User: What surface of the target does this binder cover?

Expert: It covers a largely helical patch of a bacterial DUF6922 domain-containing protein, where hydrophobic side chains lie beside lysines and neighboring loops. The binder, an 81-residue minibinder, meets it with its third and fourth helices. All structures and binding outcomes here are computed, not measured.

User: These are the sequences.

Target: MQLSNTAFWDVDMAKMDEDQHADFIIARVFQYGLMSDIKAVIKHYDAQTINQALKNYRGLNRQTVNFAKVLGYL

Starting binder: SAEENAARIDRVVALVTARGHPKKAAELKTLFESLLADPKKAALAADLLENAELAGQHHKDDPAKVGKIADGFIPILRGMQ

Predicted starting complex, target first:
């Protein structure tokens, strides 16, 4: 999965694991990522994984919640 | 490319129609075509179109949710006109 560094300013992306850190990756991408990052996440994870990541993450802003609802993940 | 976006519109329209929402599919087609024809809006419209296709495919086995996704995109696209 190819992600820009846009949503990951405060971490070493080489240490991110797509399975172990899925909730963090999904929530950061939806909140701060480029549209290309959102597409990469949707291609990589199933709908249930995306739904659970977004339900469990504290501090999603209102715009992120609204767009996740439009896409059917919340 | 314009050819890729036309094909994506056709796939989104086919998916939404097949799930029981032909009026919503027709409106999505009109909105996406109009926005893609406007150079100021085309890049964002293309991104939204790809997201609509990917999300629609993720939920294709839930026809009601496909309809709700279409309902969510329509006001966003109308607001961009």

Each variant is made from the running best and compared with it. What does changing the binder's isoleucine 76 to proline do?

Expert: Predicted binding is greatly reduced. Ile76, in helix 4, rests against target Val70, whereas proline makes no lasting contact, and binder Leu48 also leaves target Phe67. Proline lacks a backbone hydrogen-bond donor, so it probably disturbs the helix too.

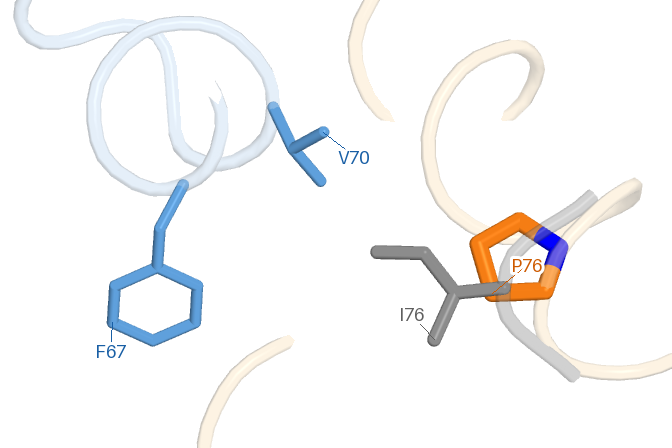
Isoleucine 76 to proline near target Phe67 and Val70, with the old side chain gray, the new one orange and target residues blue. The close-ups each come from a single predicted structure, whose polar contacts are dashed; the description keeps to bonds found in a majority of the models.

User: What about phenylalanine 73 to methionine, in the same helix?

Expert: Predicted binding is essentially unchanged. The phenylalanine lies against target Val70 and Leu71, which methionine only grazes. Binder Ala55 gains contact with target Tyr73, while binder Asp47 loses its salt bridge to target Lys39. The aromatic ring appears dispensable, but the start remains the running best.

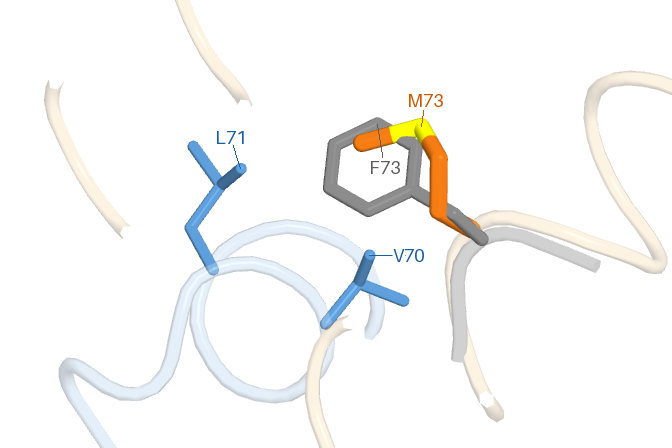
Phenylalanine 73 to methionine, beside target Val70 and Leu71.

User: And glutamate 50 to isoleucine with alanine 55 to asparagine, both in helix 3?

Expert: The pair is computed to be highly unfavorable. Originally, Glu50 forms a salt bridge with target Lys39, and Ala55 touches target Leu71. The variant has no reliably predicted binding position. Losing the charge or putting a polar group against leucine could each be responsible.

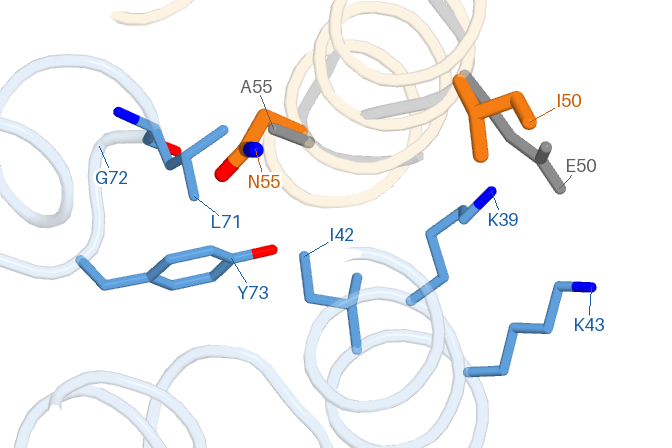
Glutamate 50 to isoleucine and alanine 55 to asparagine, overlaid on the earlier pose near target Lys39, Lys43 and Leu71.

User: How does glutamate 50 to lysine fare?

Expert: This variant is expected to be a weaker binder. Lys50 still lies against target Lys39, but like charges now replace the salt bridge, and binder Asp47 loses its own bridge to that lysine. Repulsion is the likely cause.

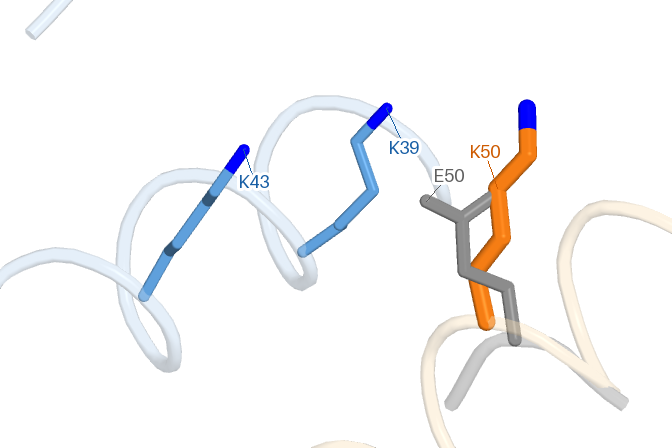
Glutamate 50 to lysine, with target Lys39 and Lys43.

User: What happens with leucine 54 to phenylalanine?

Expert: It is expected to reduce affinity sharply. Leu54, in helix 3, lies along target Lys39 and Lys43. Phenylalanine touches Met35, Ile38, Lys39, Ile42, Phe67 and Leu71 instead, but the binder shifts. Despite new contacts elsewhere, its Asp47 leaves target Met35 and Lys39, and its Leu48 leaves Phe67. The ring seems to fit only by displacing the helix.

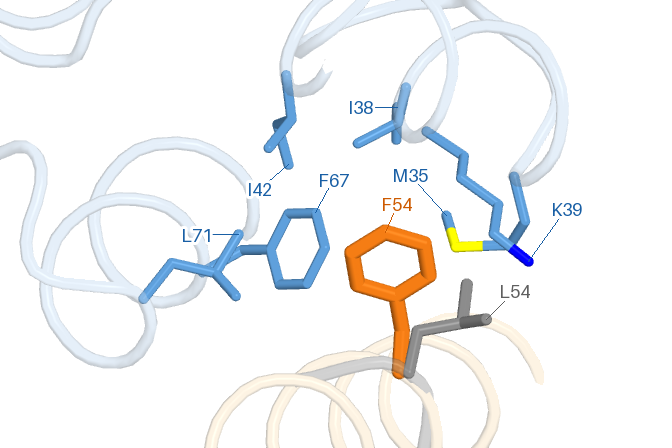
Leucine 54 to phenylalanine, with the old binder overlaid on the new pose, near target Met35, Lys39, Ile42 and Phe67.

User: What about aspartate 47 to glycine with lysine 65 to isoleucine?

Expert: Predicted binding stays about the same, so neither is kept. Glycine gives up the salt bridge to target Lys39 and most of the contact with Met35. Position 65, in helix 4, only brushes target Gly72 either way. Binder Asn51 gains contact with Met35 and a hydrogen bond to the Lys39 backbone, and binder Ala55 reaches target Tyr73, which may compensate.

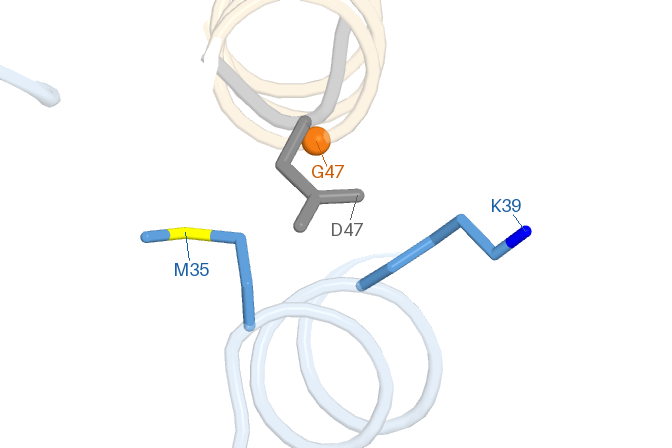
Aspartate 47 to glycine, with target Met35 and Lys39.

User: And histidine 58 to leucine?

Expert: The change is computed to be strongly unfavorable. His58, in helix 3, hydrogen-bonds to target Tyr73 and the backbone of Ile42 and Tyr45, while nestling against Ile42, Asp46, Ala47 and Tyr73. With leucine, no dependable pose emerges. Its side chain cannot form hydrogen bonds, so a polar anchor is probably lost.

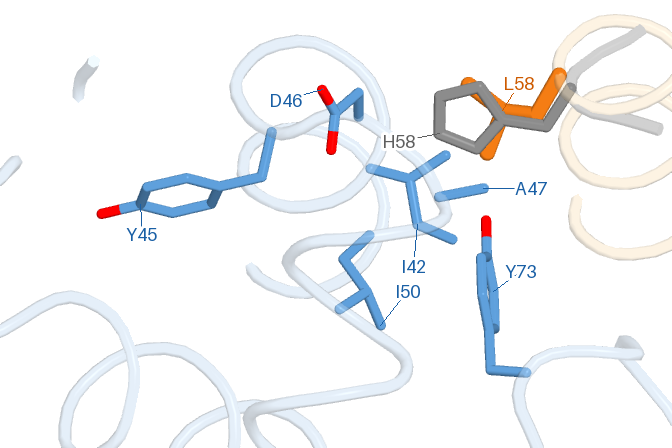
Histidine 58 to leucine, among target Ile42, Tyr45, Asp46, Ala47 and Tyr73.

User: What does leucine 54 to tryptophan do?

Expert: A much weaker binder is expected. Leucine fits against target Lys39 and Lys43, but with tryptophan the binder cannot be placed with confidence. Together with the phenylalanine result, this suggests there is too little room for an aromatic ring.

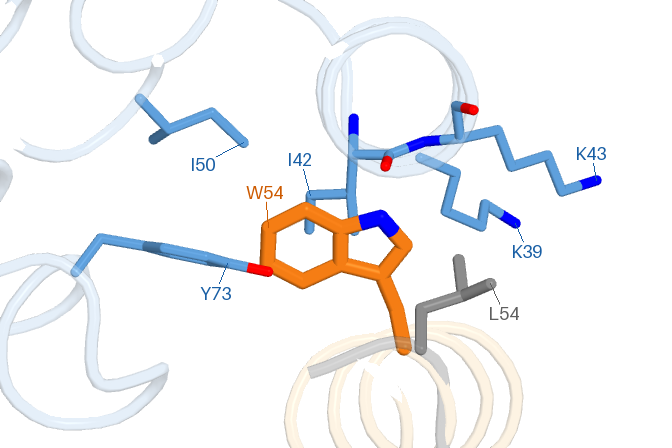
Leucine 54 to tryptophan, overlaid on the earlier pose near target Lys39, Ile42 and Lys43.

User: How about threonine 17 to alanine with alanine 55 to valine?

Expert: Predicted binding is reduced by a wide margin. Position 17, in helix 1, has no stable target contact with either residue. Val55 keeps target Leu71 and adds Tyr73, but binder Leu48 loses target Phe67, and binder Phe73 and Ile76 lose Val70. The branched valine may prop the surfaces apart, though its effect is not isolated.

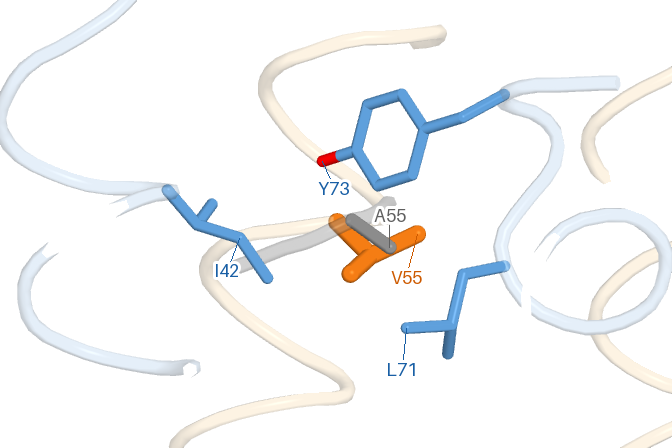
Alanine 55 to valine, with target Ile42, Leu71 and Tyr73.

User: And aspartate 47 to valine with glutamate 50 to isoleucine?

Expert: Together they are expected to reduce affinity greatly. Both acids pair with target Lys39, and Asp47 also touches Met35. Without them, the binder's placement is uncertain. The lysine plausibly needs an acidic partner, and these branched replacements also suit helices less well.

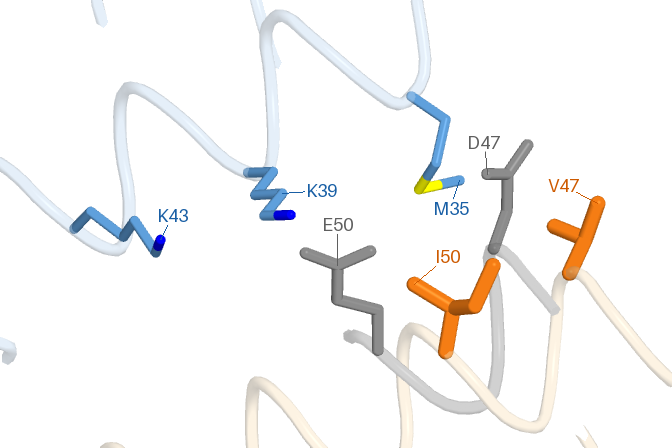
Aspartate 47 to valine and glutamate 50 to isoleucine, near target Met35, Lys39 and Lys43.

User: What about aspartate 47 to leucine with isoleucine 69 to tyrosine?

Expert: This combination is computed to be unfavorable. Leu47 touches target Met35 and Ser36 but forfeits the salt bridge. Ile69, in helix 4, sits against target Leu71 and Gly72, whereas tyrosine only skims Val70 and Leu71. Binder Asn51 gains hydrogen bonds to the backbone of target Met35 and Lys39, but binder His59 loses its bond to the Gly72 backbone. Either change could be the costly one.

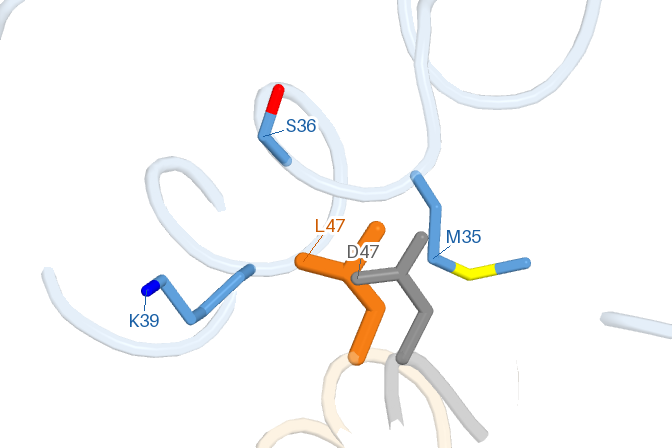
Aspartate 47 to leucine, with target Met35, Ser36 and Lys39.

User: What comes of arginine 8 to alanine with alanine 52 to methionine?

Expert: Predicted binding is improved, and this becomes the running best. Neither position 8 in helix 1 nor position 52 in helix 3 holds a target contact, before or after. Binder Ala55 now touches target Tyr73, but that also occurs in variants with no predicted gain, so the contacts do not explain the result.

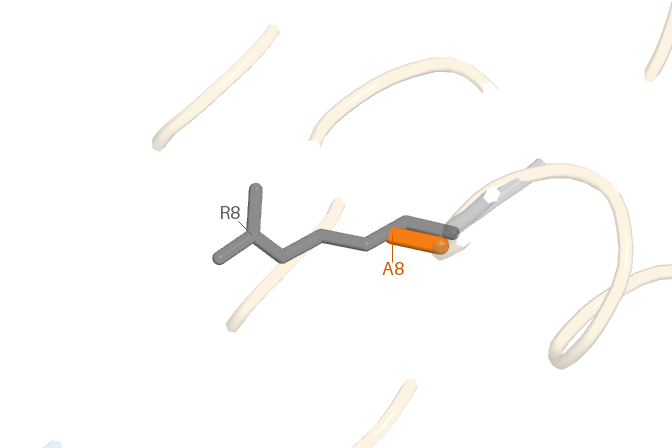
Arginine 8 to alanine, with no target residue close enough to be drawn.

User: And asparagine 51 to leucine?

Expert: It is expected to enhance affinity, and it joins Ala8 and Met52 in the running best. Asn51, in helix 3, only brushes target Met35, Ile38, Lys39, Ile42, Phe67 and Leu71. Leucine settles against Met35, Ile38, Lys39 and Phe67, probably suiting this oily hollow better than a polar amide does. Binder Asp47 also packs against Lys39, and binder Glu50 gains a salt bridge to target Lys43, although binder Leu54 loses contact with Ile42.

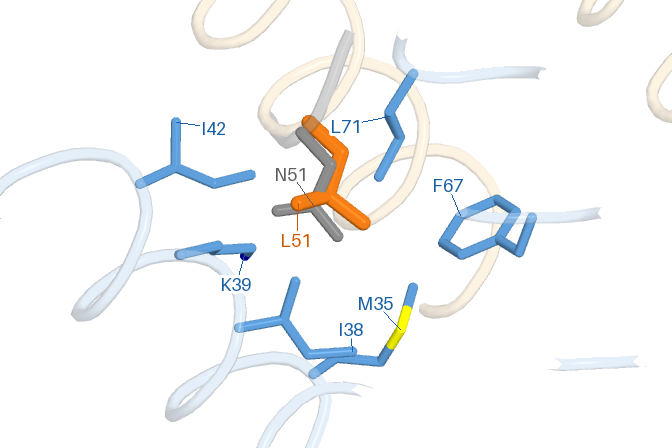
Asparagine 51 to leucine, among target Met35, Ile38, Lys39, Ile42, Phe67 and Leu71.

User: What does alanine 55 to phenylalanine do?

Expert: Predicted binding is heavily reduced. The ring adds target Ile42 to alanine's contacts with Leu71 and Tyr73. However, binder Leu48 and Leu51 both lose target Phe67, and Leu51 also loses Ile38. The extra bulk seems to lift the neighboring part of helix 3 away.

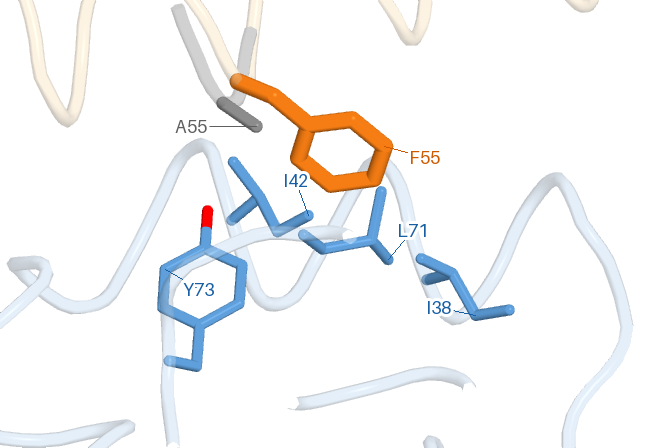
Alanine 55 to phenylalanine, with target Ile38, Ile42, Leu71 and Tyr73.

User: How about alanine 55 to threonine with isoleucine 69 to tyrosine?

Expert: The variant is expected to be a weaker binder. Threonine also adds target Ile42, while binder Leu48 loses Phe67 and binder Leu51 loses Ile38 and Lys39. Tyr69 again trades close packing on target Leu71 and Gly72 for glancing contact with Val70 and Leu71. Both may fit poorly, but their effects cannot be separated.

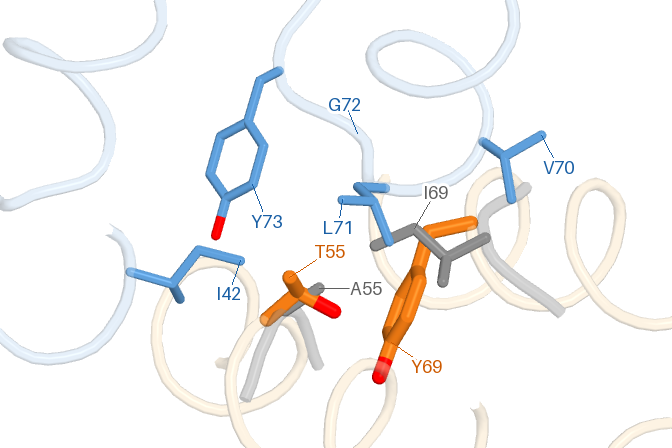
Alanine 55 to threonine and isoleucine 69 to tyrosine, near target Ile42, Val70, Leu71, Gly72 and Tyr73.

User: And leucine 48 to valine with phenylalanine 73 to leucine?

Expert: Predicted binding is about level, and the running best stands. The shorter Val48 no longer reaches target Phe67, and Leu73 keeps Val70 but not Leu71. Binder Leu54 regains target Ile42, while binder Leu51 loses Ile38. Smaller hydrophobic residues seem tolerated here, so losing the Leu48 contact need not be costly in itself.

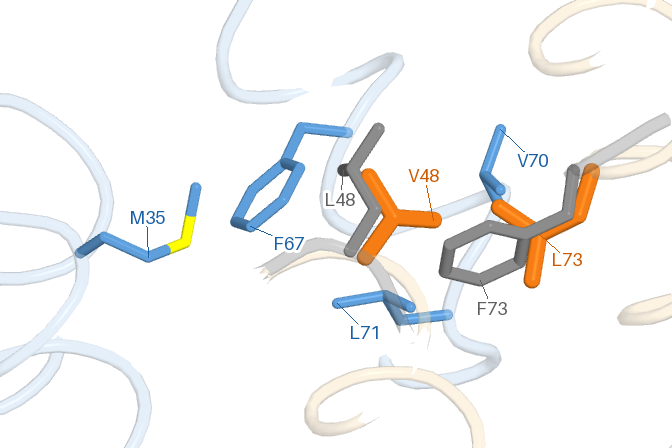
Leucine 48 to valine and phenylalanine 73 to leucine, near target Met35, Phe67, Val70 and Leu71.

User: What about leucine 48 to phenylalanine with leucine 51 to isoleucine?

Expert: The pair is computed to be roughly neutral and is not kept. Phe48 retains target Phe67 and adds Met35. Ile51 holds Met35 and Lys39 but swaps Ile38 and Phe67 for Leu71, and binder Leu54 regains target Ile42. This patch appears to accept more than one hydrophobic arrangement.

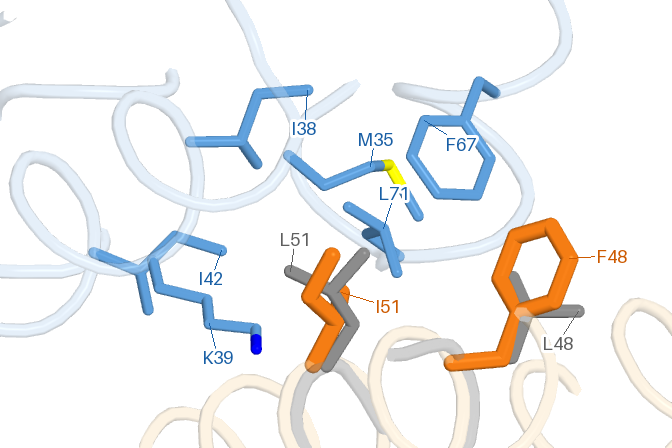
Leucine 48 to phenylalanine and leucine 51 to isoleucine, near target Met35, Ile38, Lys39, Phe67 and Leu71.

User: What happens with the binder's alanine 2 to proline and alanine 42 to lysine?

Expert: Predicted binding is effectively unchanged, so neither is carried forward. These positions, in helices 1 and 3, make no lasting target contact before or after, which probably explains it.

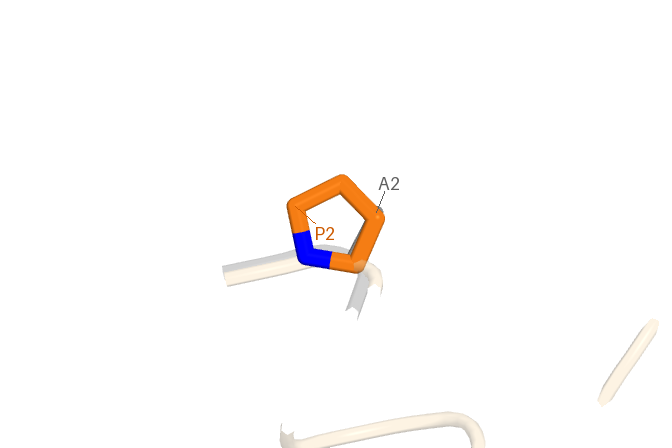
Alanine 2 to proline, with no target residue close enough to be drawn.

User: And alanine 55 to tyrosine?

Expert: It is expected to reduce affinity severely. Like phenylalanine, tyrosine keeps target Leu71 and Tyr73 and adds Ile42, while binder Leu48 loses Phe67 and binder Leu51 loses Ile38 and Phe67. Crowding is again the likely reason.

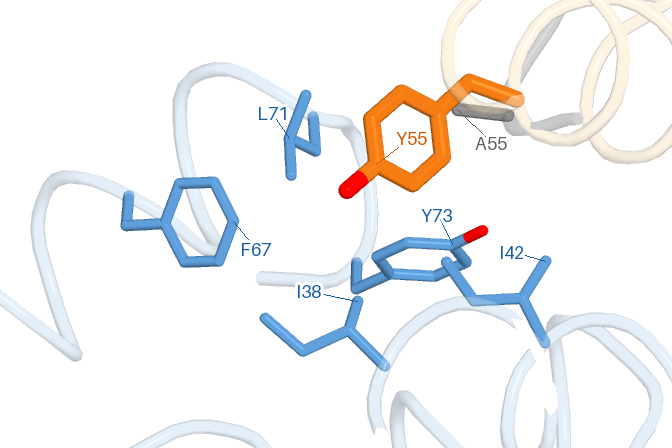
Alanine 55 to tyrosine, with target Ile38, Ile42, Phe67, Leu71 and Tyr73.

User: Which design is best overall?

Expert: The one carrying arginine 8 to alanine, alanine 52 to methionine and asparagine 51 to leucine. It is expected to be a much stronger binder than the start, and its interface is predicted with confidence.

Its sequence is: SAEENAAAIDRVVALVTARGHPKKAAELKTLFESLLADPKKAALAADLLELMELAGQHHKDDPAKVGKIADGFIPILRGMQ

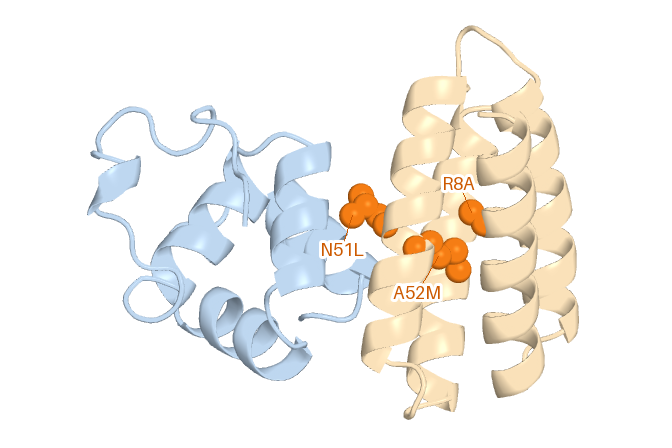
The final complex, with the target pale blue, the binder pale orange and the side chains that differ from the start as orange spheres.

User: What does this target want from a binder?

Expert: The predictions favor a closely seated helix 3. Binder position 51 does best with a hydrophobic side chain, such as leucine, against target Met35, Ile38 and Phe67. Position 54 suits leucine along target Lys39 and Lys43, and position 50 suits an acid that pairs with those lysines, while Asp47 appears more dispensable. Position 55 favors the small alanine against target Leu71 and Tyr73. Binder His58 supplies hydrogen bonds to the target backbone and Tyr73, and His59, never varied, bonds to the backbone of Leu71 and Gly72.

In helix 4, the predictions support keeping Ile69 and Ile76 over the target's Val70 to Gly72 stretch. Binder positions 48 and 73 accept several hydrophobic residues.

They disfavor aromatic rings at 54, larger residues at 55, lysine at 50, removing both acids, leucine at 58, proline at 76 and possibly tyrosine at 69. Extra contact from a bigger side chain brings no predicted benefit when it unseats the rest of the helix.